Mutations in an antibody Fv modeled against a LytTR family regulator

The target is a LytTR family transcriptional regulator from the Chryseobacterium group, possibly a single domain of it.

Target sequence (residues unprefixed): MINHEDIKLNLDEIFRINTMKDYIIIYTVTRKLIVHQTMKSIMEKINLENFIRVHNSHIISLNHLQSVGKNSIVVANERIPVSEKYKAFLTEFIDRFK

Starting Fv (heavy chain H:, light chain L:, each numbered sequentially): VH: QVQLVQSGAEVKKPGSSVKVSCKASGGSISDLIISWVRQAPGQGLEWMGWIIEFWGTANYAQKFQGRVIITADESSNTAYMELNSLKSEDTAVYYCAKLSATRTRSGGFIIEYGLDIWGQGTMVTVSS VL: DIVLTQTPLSLPVSLGDQASISCRSSQSLLDGAGNNALHWYLQKPGQSPKLLIYKASNRASGVPDRFSGSGSGTDFTLKISRVEAEDLGVYFCSQDLEDFTYTFGAGTKLELK

This is the structural model for those sequences.
């Protein structure tokens, strides 16, 4: 018998998703998961209402966003870089919630 | 409980290659994430890369990219590390170690606590 | 890249002494779950490393309670309340915060005076 854990992933628990080569890392408040999927595949599966892409390799949860700086953001106590491609969009997006 | 047993010591000449094996028992290698770490005599630990046999995917430290090939074979339950173009500075004990992780039903892994089970080490000596 | 700096590099003790080993990280190891991605290993003479402490303060299975880890963010400490002969060896801190790529401190050799 293979000792495989069933996992129930609550989207509210995810604070960011990163990509590396051909896998992604899903960071939740309780655990780290690595999954053999692409960033494109994950973007198609998540609810964009609560998540925003801030880097070619980084998606963050708006529910866990703590601060927004010039070149980075803080999500769940971690500083995440924001690439130039996403800076203007992120700034305008966040300004709408002030 | 998983155990990792490595192949025996090797003496190699500069410019040659070495392939070290790491056989798992007490569990399937397809459930494991295997890292390779080396230690030159009197020196600290240096991570080289990892493999996830279930995905068929390896990832390498930048320092070793292009010289190391990490593979695994489910049928023999064994991981391998091959280091090419050997130099005297590659003289070291080479360890395999499993990451504390659990494979999910979807084929992902939950990552927990670092490298919890280590092989006994394989001394590779590179000399002329 | 994340650099781990251990101090001291050599720690001579007498059996029964308290020992304290420091590991400092060039950047915070605190993740979003409130865990520090900092681990401690002991390598006894002639043996492979063994996991001692994970996530800064949690003892691995079979590790005596005389070992304790503390610290958060960038500054971490491993303490041994009463050194025994079996505790001699080299202690390494390690981190795996991003990308499951490991870096290790240079090690602290715990040895008899």

All structures here are computed, and their implications for binding are estimates that no experiment has checked.

1. The first step puts valine in place of H:Thr57 in CDR-H2, and glutamine and phenylalanine in place of H:Thr102 and H:Arg103 in CDR-H3. H:Thr57 rests on Asp22, H:Thr102 grazes Asn3 and Glu5, and H:Arg103 hydrogen bonds to His4 and the Glu5 backbone. The result is a large predicted loss. No reliable pose emerges, leaving the cause unresolved.

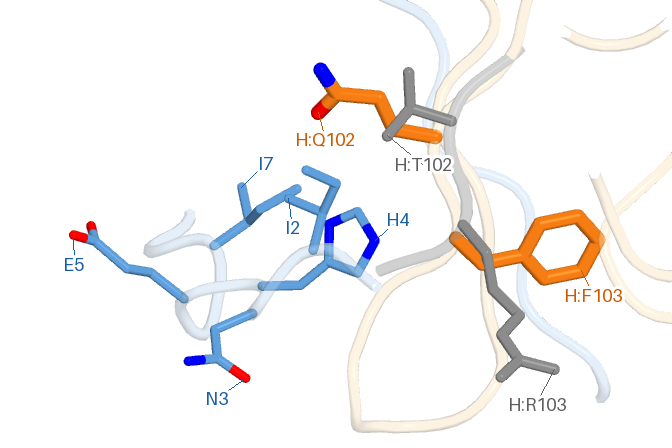
Mutations to H:Phe103 and H:Gln102 near Asn3, His4 and Glu5, with old side chains gray, new ones orange and target residues blue. Dashes in these pictures mark polar contacts in a single prediction; only those that persist from model to model count as bonds in the text.

2. Arginine goes in place of H:Trp50, which packs against Tyr23, and glycine in place of H:Ala58, which has no steady contact. A large loss is predicted. H:Gly58 gains a backbone hydrogen bond to Lys21 and H:Ile52 reaches Tyr23 and Ile34, but H:Arg50 only brushes Met20. A flexible, charged side chain may replace aromatic packing poorly, although the glycine could also contribute.

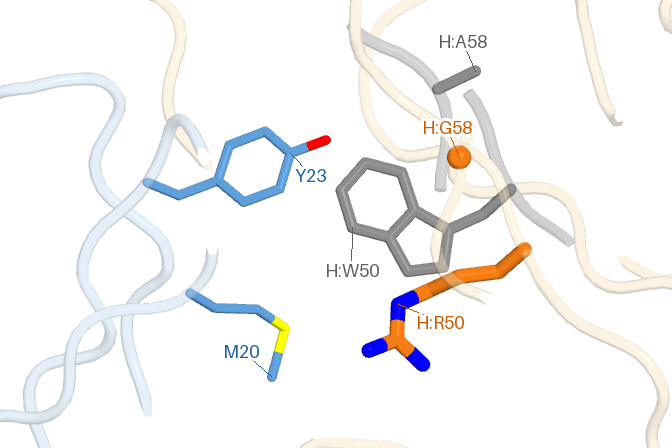
Mutations to H:Arg50 and H:Gly58, with Met20 and Tyr23.

3. This step has asparagine in place of H:Ile111, lysine in place of L:Asp31 and threonine in place of L:Asp96. H:Ile111 pairs its backbone with Lys32 and packs on Ile34, while both aspartates touch the target only lightly. The predicted loss is large. The variant has no dependable pose; a polar amide beside hydrophobic Ile34 is one possible cause.

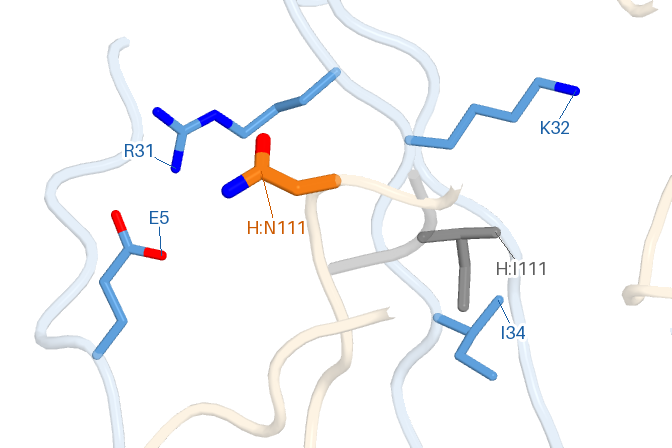
The mutation to H:Asn111, laid onto the earlier pose near Arg31, Lys32 and Ile34.

4. Serine is placed at H:Asp31, tyrosine in place of H:Arg103 and aspartate in place of H:Phe109. The first two original residues hydrogen bond to His4, and H:Phe109 meets Ile34 through both backbone and side chain. Again the model gives a large predicted loss. The complex cannot be placed with confidence, so removing the His4 bonds and introducing charge near Ile34 are only candidate explanations.

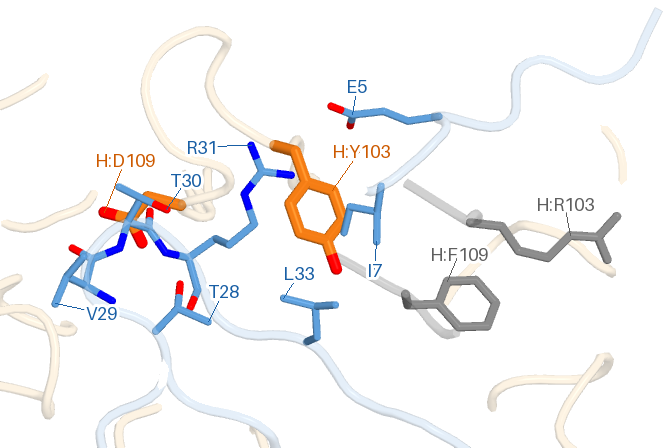
Mutations to H:Tyr103 and H:Asp109, laid onto the earlier pose with Glu5, Ile7, Arg31 and Leu33.

5. The mutations are phenylalanine in place of H:Trp55, lysine in place of H:Arg103 and valine in place of L:Phe100. H:Trp55 covers Tyr23, Ile34, Val35 and His36, H:Arg103 holds His4 and Glu5, and L:Phe100 in CDR-L3 lies on Ile25, Lys32 and Ile34. Predicted binding is essentially unchanged, and the starting design remains the running best. H:Phe55 covers the same patch, H:Lys103 keeps all but the His4 hydrogen bond, and L:Val100 packs on Met20 instead. Preserving side-chain character probably makes these swaps tolerable.

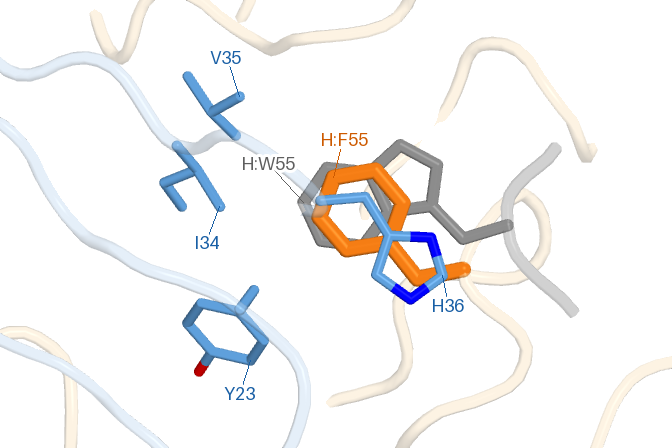
The mutation to H:Phe55 beside Tyr23, Ile34, Val35 and His36.

6. Tyrosine goes in place of H:Arg103, lysine in place of H:Thr104 and leucine in place of L:Gly32. Besides the arginine's contacts with His4 and Glu5, these positions supply packing on Ile7 and, from CDR-L1, a backbone hydrogen bond to Glu78. The combination brings a large predicted loss. No trustworthy pose results, but as in steps 1 and 4, an aromatic residue occupies H:103.

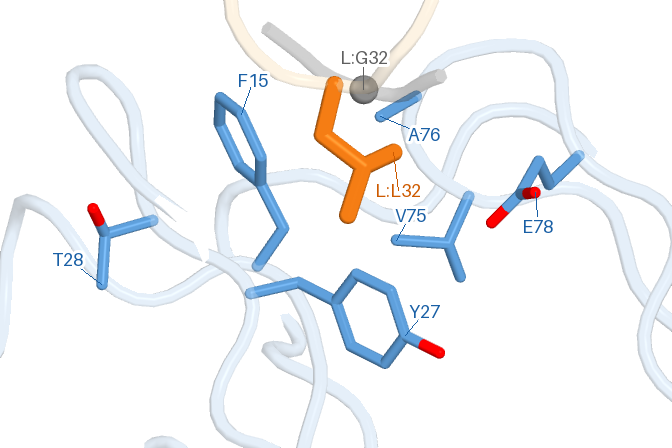
The mutation to L:Leu32 near Phe15, Tyr27, Ala76 and Glu78.

7. This step puts serine in place of H:Phe54, which lacks steady contact, and phenylalanine in place of L:Leu97, which grazes Lys32. A predicted gain follows, making this variant the running best. The mutated residues' own contacts barely change and do not explain it. Elsewhere, H:Thr57 hydrogen bonds to Asp22, and L:Asp99 packs on Ile25 and hydrogen bonds to Tyr27, suggesting an indirect effect on how the loops sit.

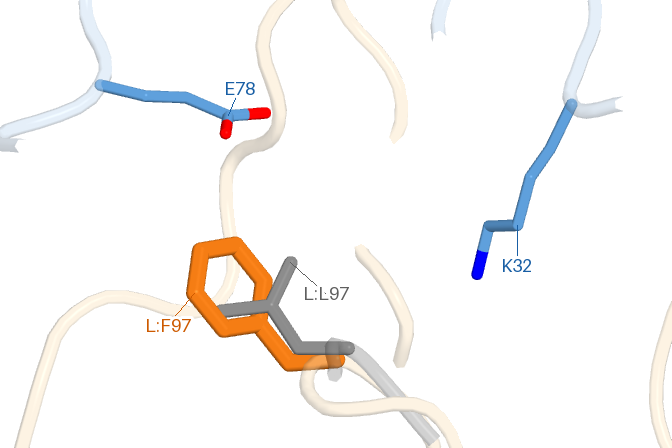
The mutation to L:Phe97, with Lys32 and Glu78.

8. Lysine goes in place of H:Arg105, which contacts His4 and Glu5 and forms a salt bridge with Asp6. Methionine goes in place of L:Gly32, whose backbone bonds to Glu78. The outcome is a predicted loss. H:Lys105 keeps the salt bridge but not the backbone bond to Glu5. L:Met32 packs on Phe15, Arg16, Ala76 and Glu78, yet the Glu78 bond disappears, as do the L:Asp99 contacts with Ile25 and Tyr27. The added bulk may displace the light-chain loops.

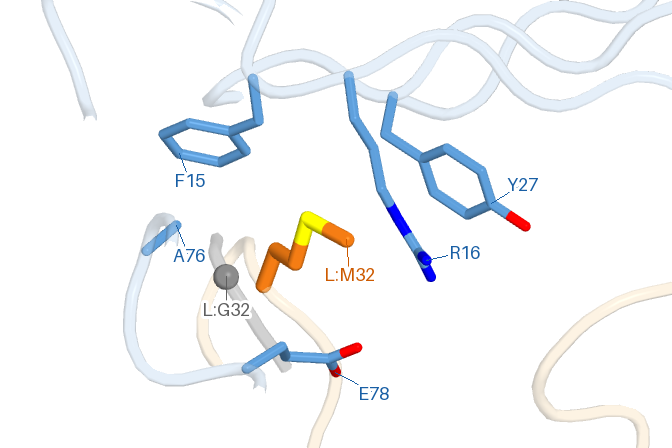
The mutation to L:Met32 among Phe15, Arg16, Ala76 and Glu78.

9. Tyrosine is tried in place of H:Trp55, on the patch around Tyr23 and His36, with lysine in place of H:Arg103, which lies against His4 and Glu5. Neither gain nor loss is predicted, and the running best stands. H:Tyr55 keeps the packing and adds a hydrogen bond to the His36 backbone, whereas H:Lys103 has no steady contact. The two effects may cancel, or both may be small.

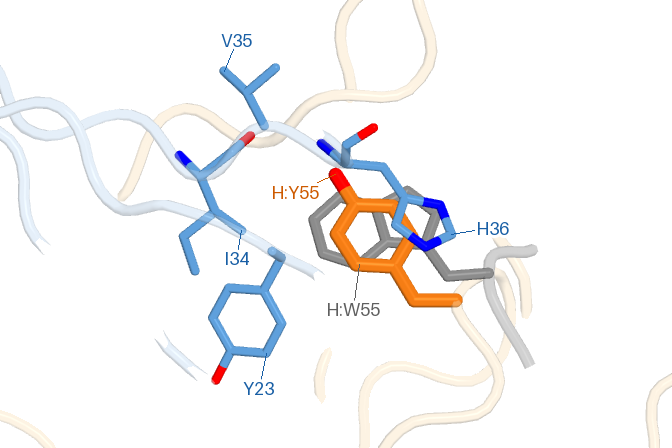
The mutation to H:Tyr55, with Tyr23, Ile34, Val35 and His36.

10. CDR-H3 receives asparagine in place of H:Thr102, tryptophan in place of H:Arg103 and tyrosine in place of H:Arg105. The original residues line the target from Asn3 to Asp6, with H:Arg105 supplying the salt bridge. These mutations produce a large predicted loss. New hydrogen bonds form to Asn3 and backbone pairing with Glu5 persists, but the salt bridge is gone. Removing two positive charges beside acidic Glu5 and Asp6 is a plausible reason.

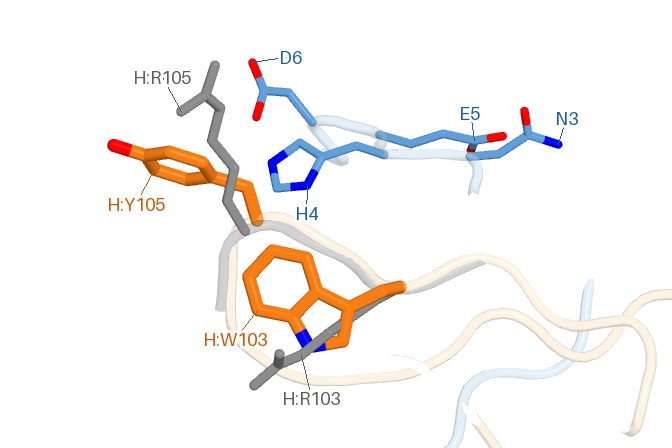
Mutations to H:Tyr105 and H:Trp103 alongside Asn3, His4, Glu5 and Asp6.

11. Isoleucine goes in place of H:Trp55, tryptophan in place of H:Ile110 and valine in place of L:Phe100. The original residues pack, respectively, on the patch around Tyr23 and His36, on Ile7 and Arg31, and on Met20, Tyr23 and Ile25. The prediction stays level, leaving the running best in place. H:Ile55 retains Tyr23 and His36, H:Trp110 lies along Arg31, Lys32 and Leu33, and L:Val100 keeps Met20. H:Ile52 now packs on Tyr23 and Ile34, so the hydrophobic contacts appear able to redistribute.

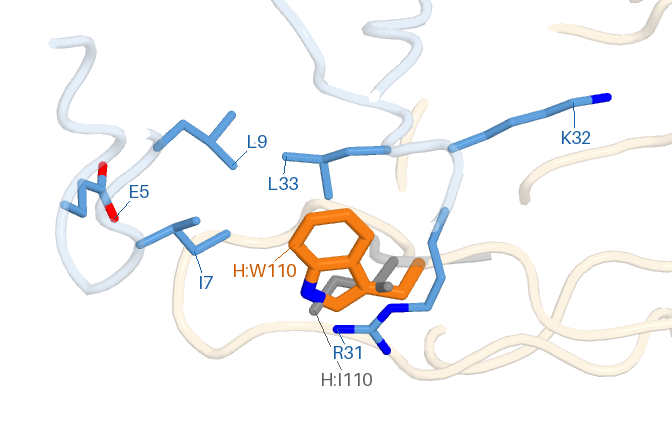
The mutation to H:Trp110 near Ile7, Arg31, Lys32 and Leu33.

12. This step combines tyrosine in place of H:Trp55, valine in place of H:Gly108 and aspartate in place of L:Asn35. The tryptophan covers its usual patch, the glycine skims Ile34 and Val35, and the asparagine has no steady contact. The variant shows a predicted gain and becomes the running best. H:Tyr55 adds hydrogen bonds to the backbones of Ile34 and His36, H:Val108 packs on Leu33 and Val35, and L:Asp35 stays out of contact. Since tyrosine brought no net gain in step 9, the valine's hydrophobic packing may matter, but no variant isolates it.

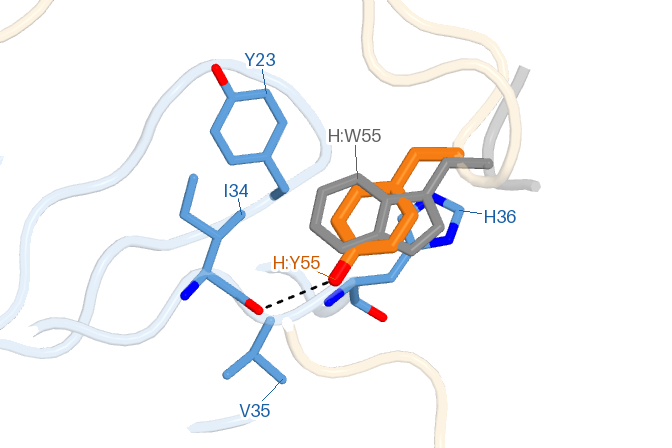
The mutation to H:Tyr55 against Tyr23, Ile34, Val35 and His36.

13. Threonine goes in place of H:Ile111, asparagine in place of L:Leu30 and serine in place of L:Asp99. H:Ile111 packs on Lys32 and Ile34, L:Leu30 grazes Asn77 and Glu78, and L:Asp99 contacts Ile25 and bonds to Tyr27. A loss is predicted. H:Thr111 keeps its backbone pairing and Ile34 contact, and L:Asn30 stays peripheral. L:Ser99, perhaps too short, loses the Tyr27 bond, and L:Gly32 no longer bonds to Glu78. A looser light-chain contact may be responsible.

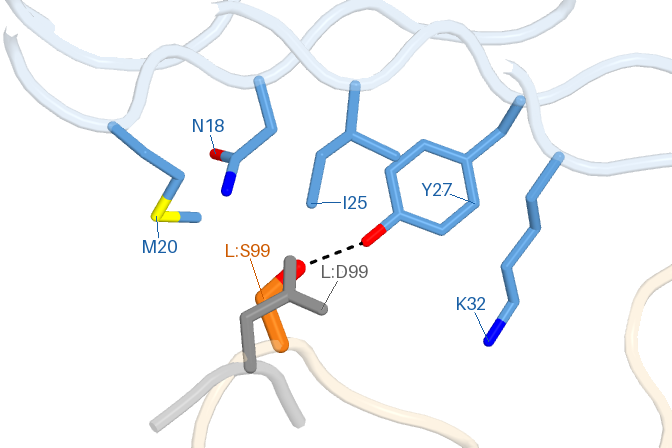
The mutation to L:Ser99 near Met20, Ile25 and Tyr27.

14. The mutations are histidine in place of H:Tyr55, histidine in place of H:Ser106 and valine in place of H:Ile111. The tyrosine packs and hydrogen bonds around Ile34 and His36, the serine bonds to Asp6 through backbone and side chain, and the isoleucine holds Lys32 and Ile34. Together they give a predicted loss. H:Val111 preserves its contacts, but H:His106 loses the backbone bond and H:His55 merely brushes Asp22. Histidine is probably too polar for the patch that tyrosine covered.

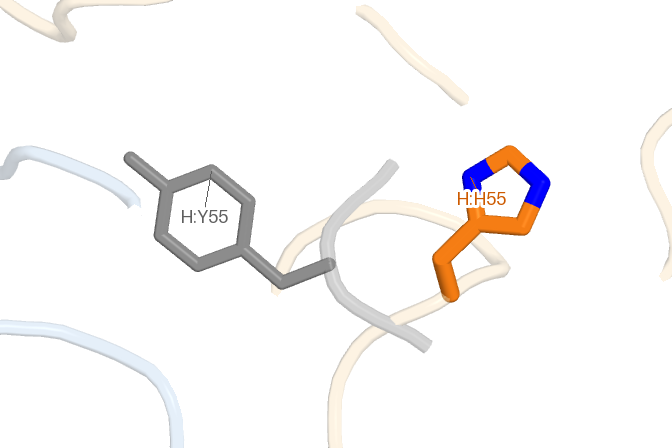
The mutation to H:His55, with the earlier binder laid onto the new pose and no target residue near enough to draw.

15. Lysine goes in place of H:Tyr55, which covers Tyr23, Ile34, Val35 and His36, and asparagine in place of H:Thr104, which lightly touches Asp6. This pair yields a predicted loss. H:Lys55 makes no steady contact, and although H:Asn104 packs on Glu5, H:Ser106 loses its bonds to Asp6. A charged side chain likely suits the largely nonpolar patch poorly, consistent with the tolerance for phenylalanine and isoleucine.

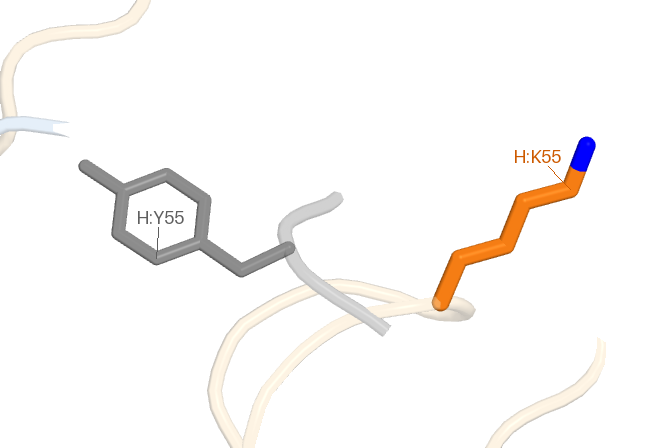
The mutation to H:Lys55, with the earlier binder overlaid on the new pose and no target residue within drawing range.

The best design overall is that of step 12, carrying H:Ser54 and L:Phe97 from step 7 together with H:Tyr55, H:Val108 and L:Asp35. It shows a large predicted gain over the start, with a confidently modeled interface.

Final Fv sequence: VH: QVQLVQSGAEVKKPGSSVKVSCKASGGSISDLIISWVRQAPGQGLEWMGWIIESYGTANYAQKFQGRVIITADESSNTAYMELNSLKSEDTAVYYCAKLSATRTRSGVFIIEYGLDIWGQGTMVTVSS VL: DIVLTQTPLSLPVSLGDQASISCRSSQSLLDGAGDNALHWYLQKPGQSPKLLIYKASNRASGVPDRFSGSGSGTDFTLKISRVEAEDLGVYFCSQDFEDFTYTFGAGTKLELK

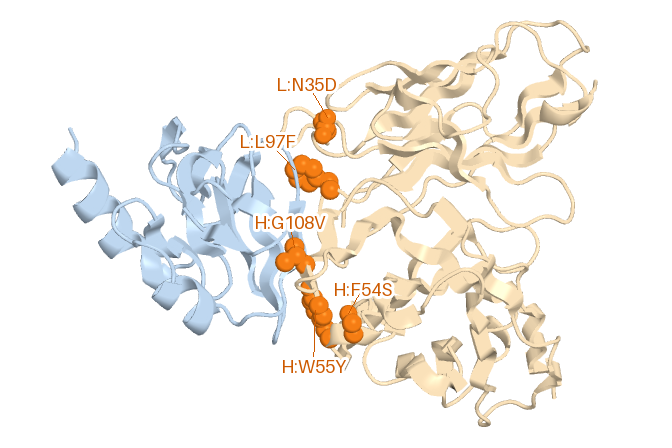
The final complex, with the target pale blue, the binder pale orange and side chains that differ from the start as orange spheres.

The predictions favor a CDR-H3 that pairs its backbone with the target strand at Lys32 and Ile34, through H:Ile111 and H:Phe109, while hydrophobic side chains at H:108, H:110 and H:111 cover Ile7 and Lys32 through Val35. In CDR-H2, they favor tryptophan at H:50 beside Tyr23 and an aromatic or hydrophobic residue at H:55, where tyrosine also bonds to the target backbone. Near Glu5 and Asp6, they favor positive charge at H:103, arginine at H:105 and serine at H:106. On the light chain, the favored residues are glycine at L:32, with its backbone bond to Glu78, and aspartate at L:99, reaching Tyr27.

The substitutions to avoid are those that accompany predicted losses: aromatics at H:103, arginine at H:50, histidine or lysine at H:55, aspartate at H:109, smaller or polar residues at H:111 and bulk at L:32. Each was tested alongside other mutations, so these preferences remain inferences.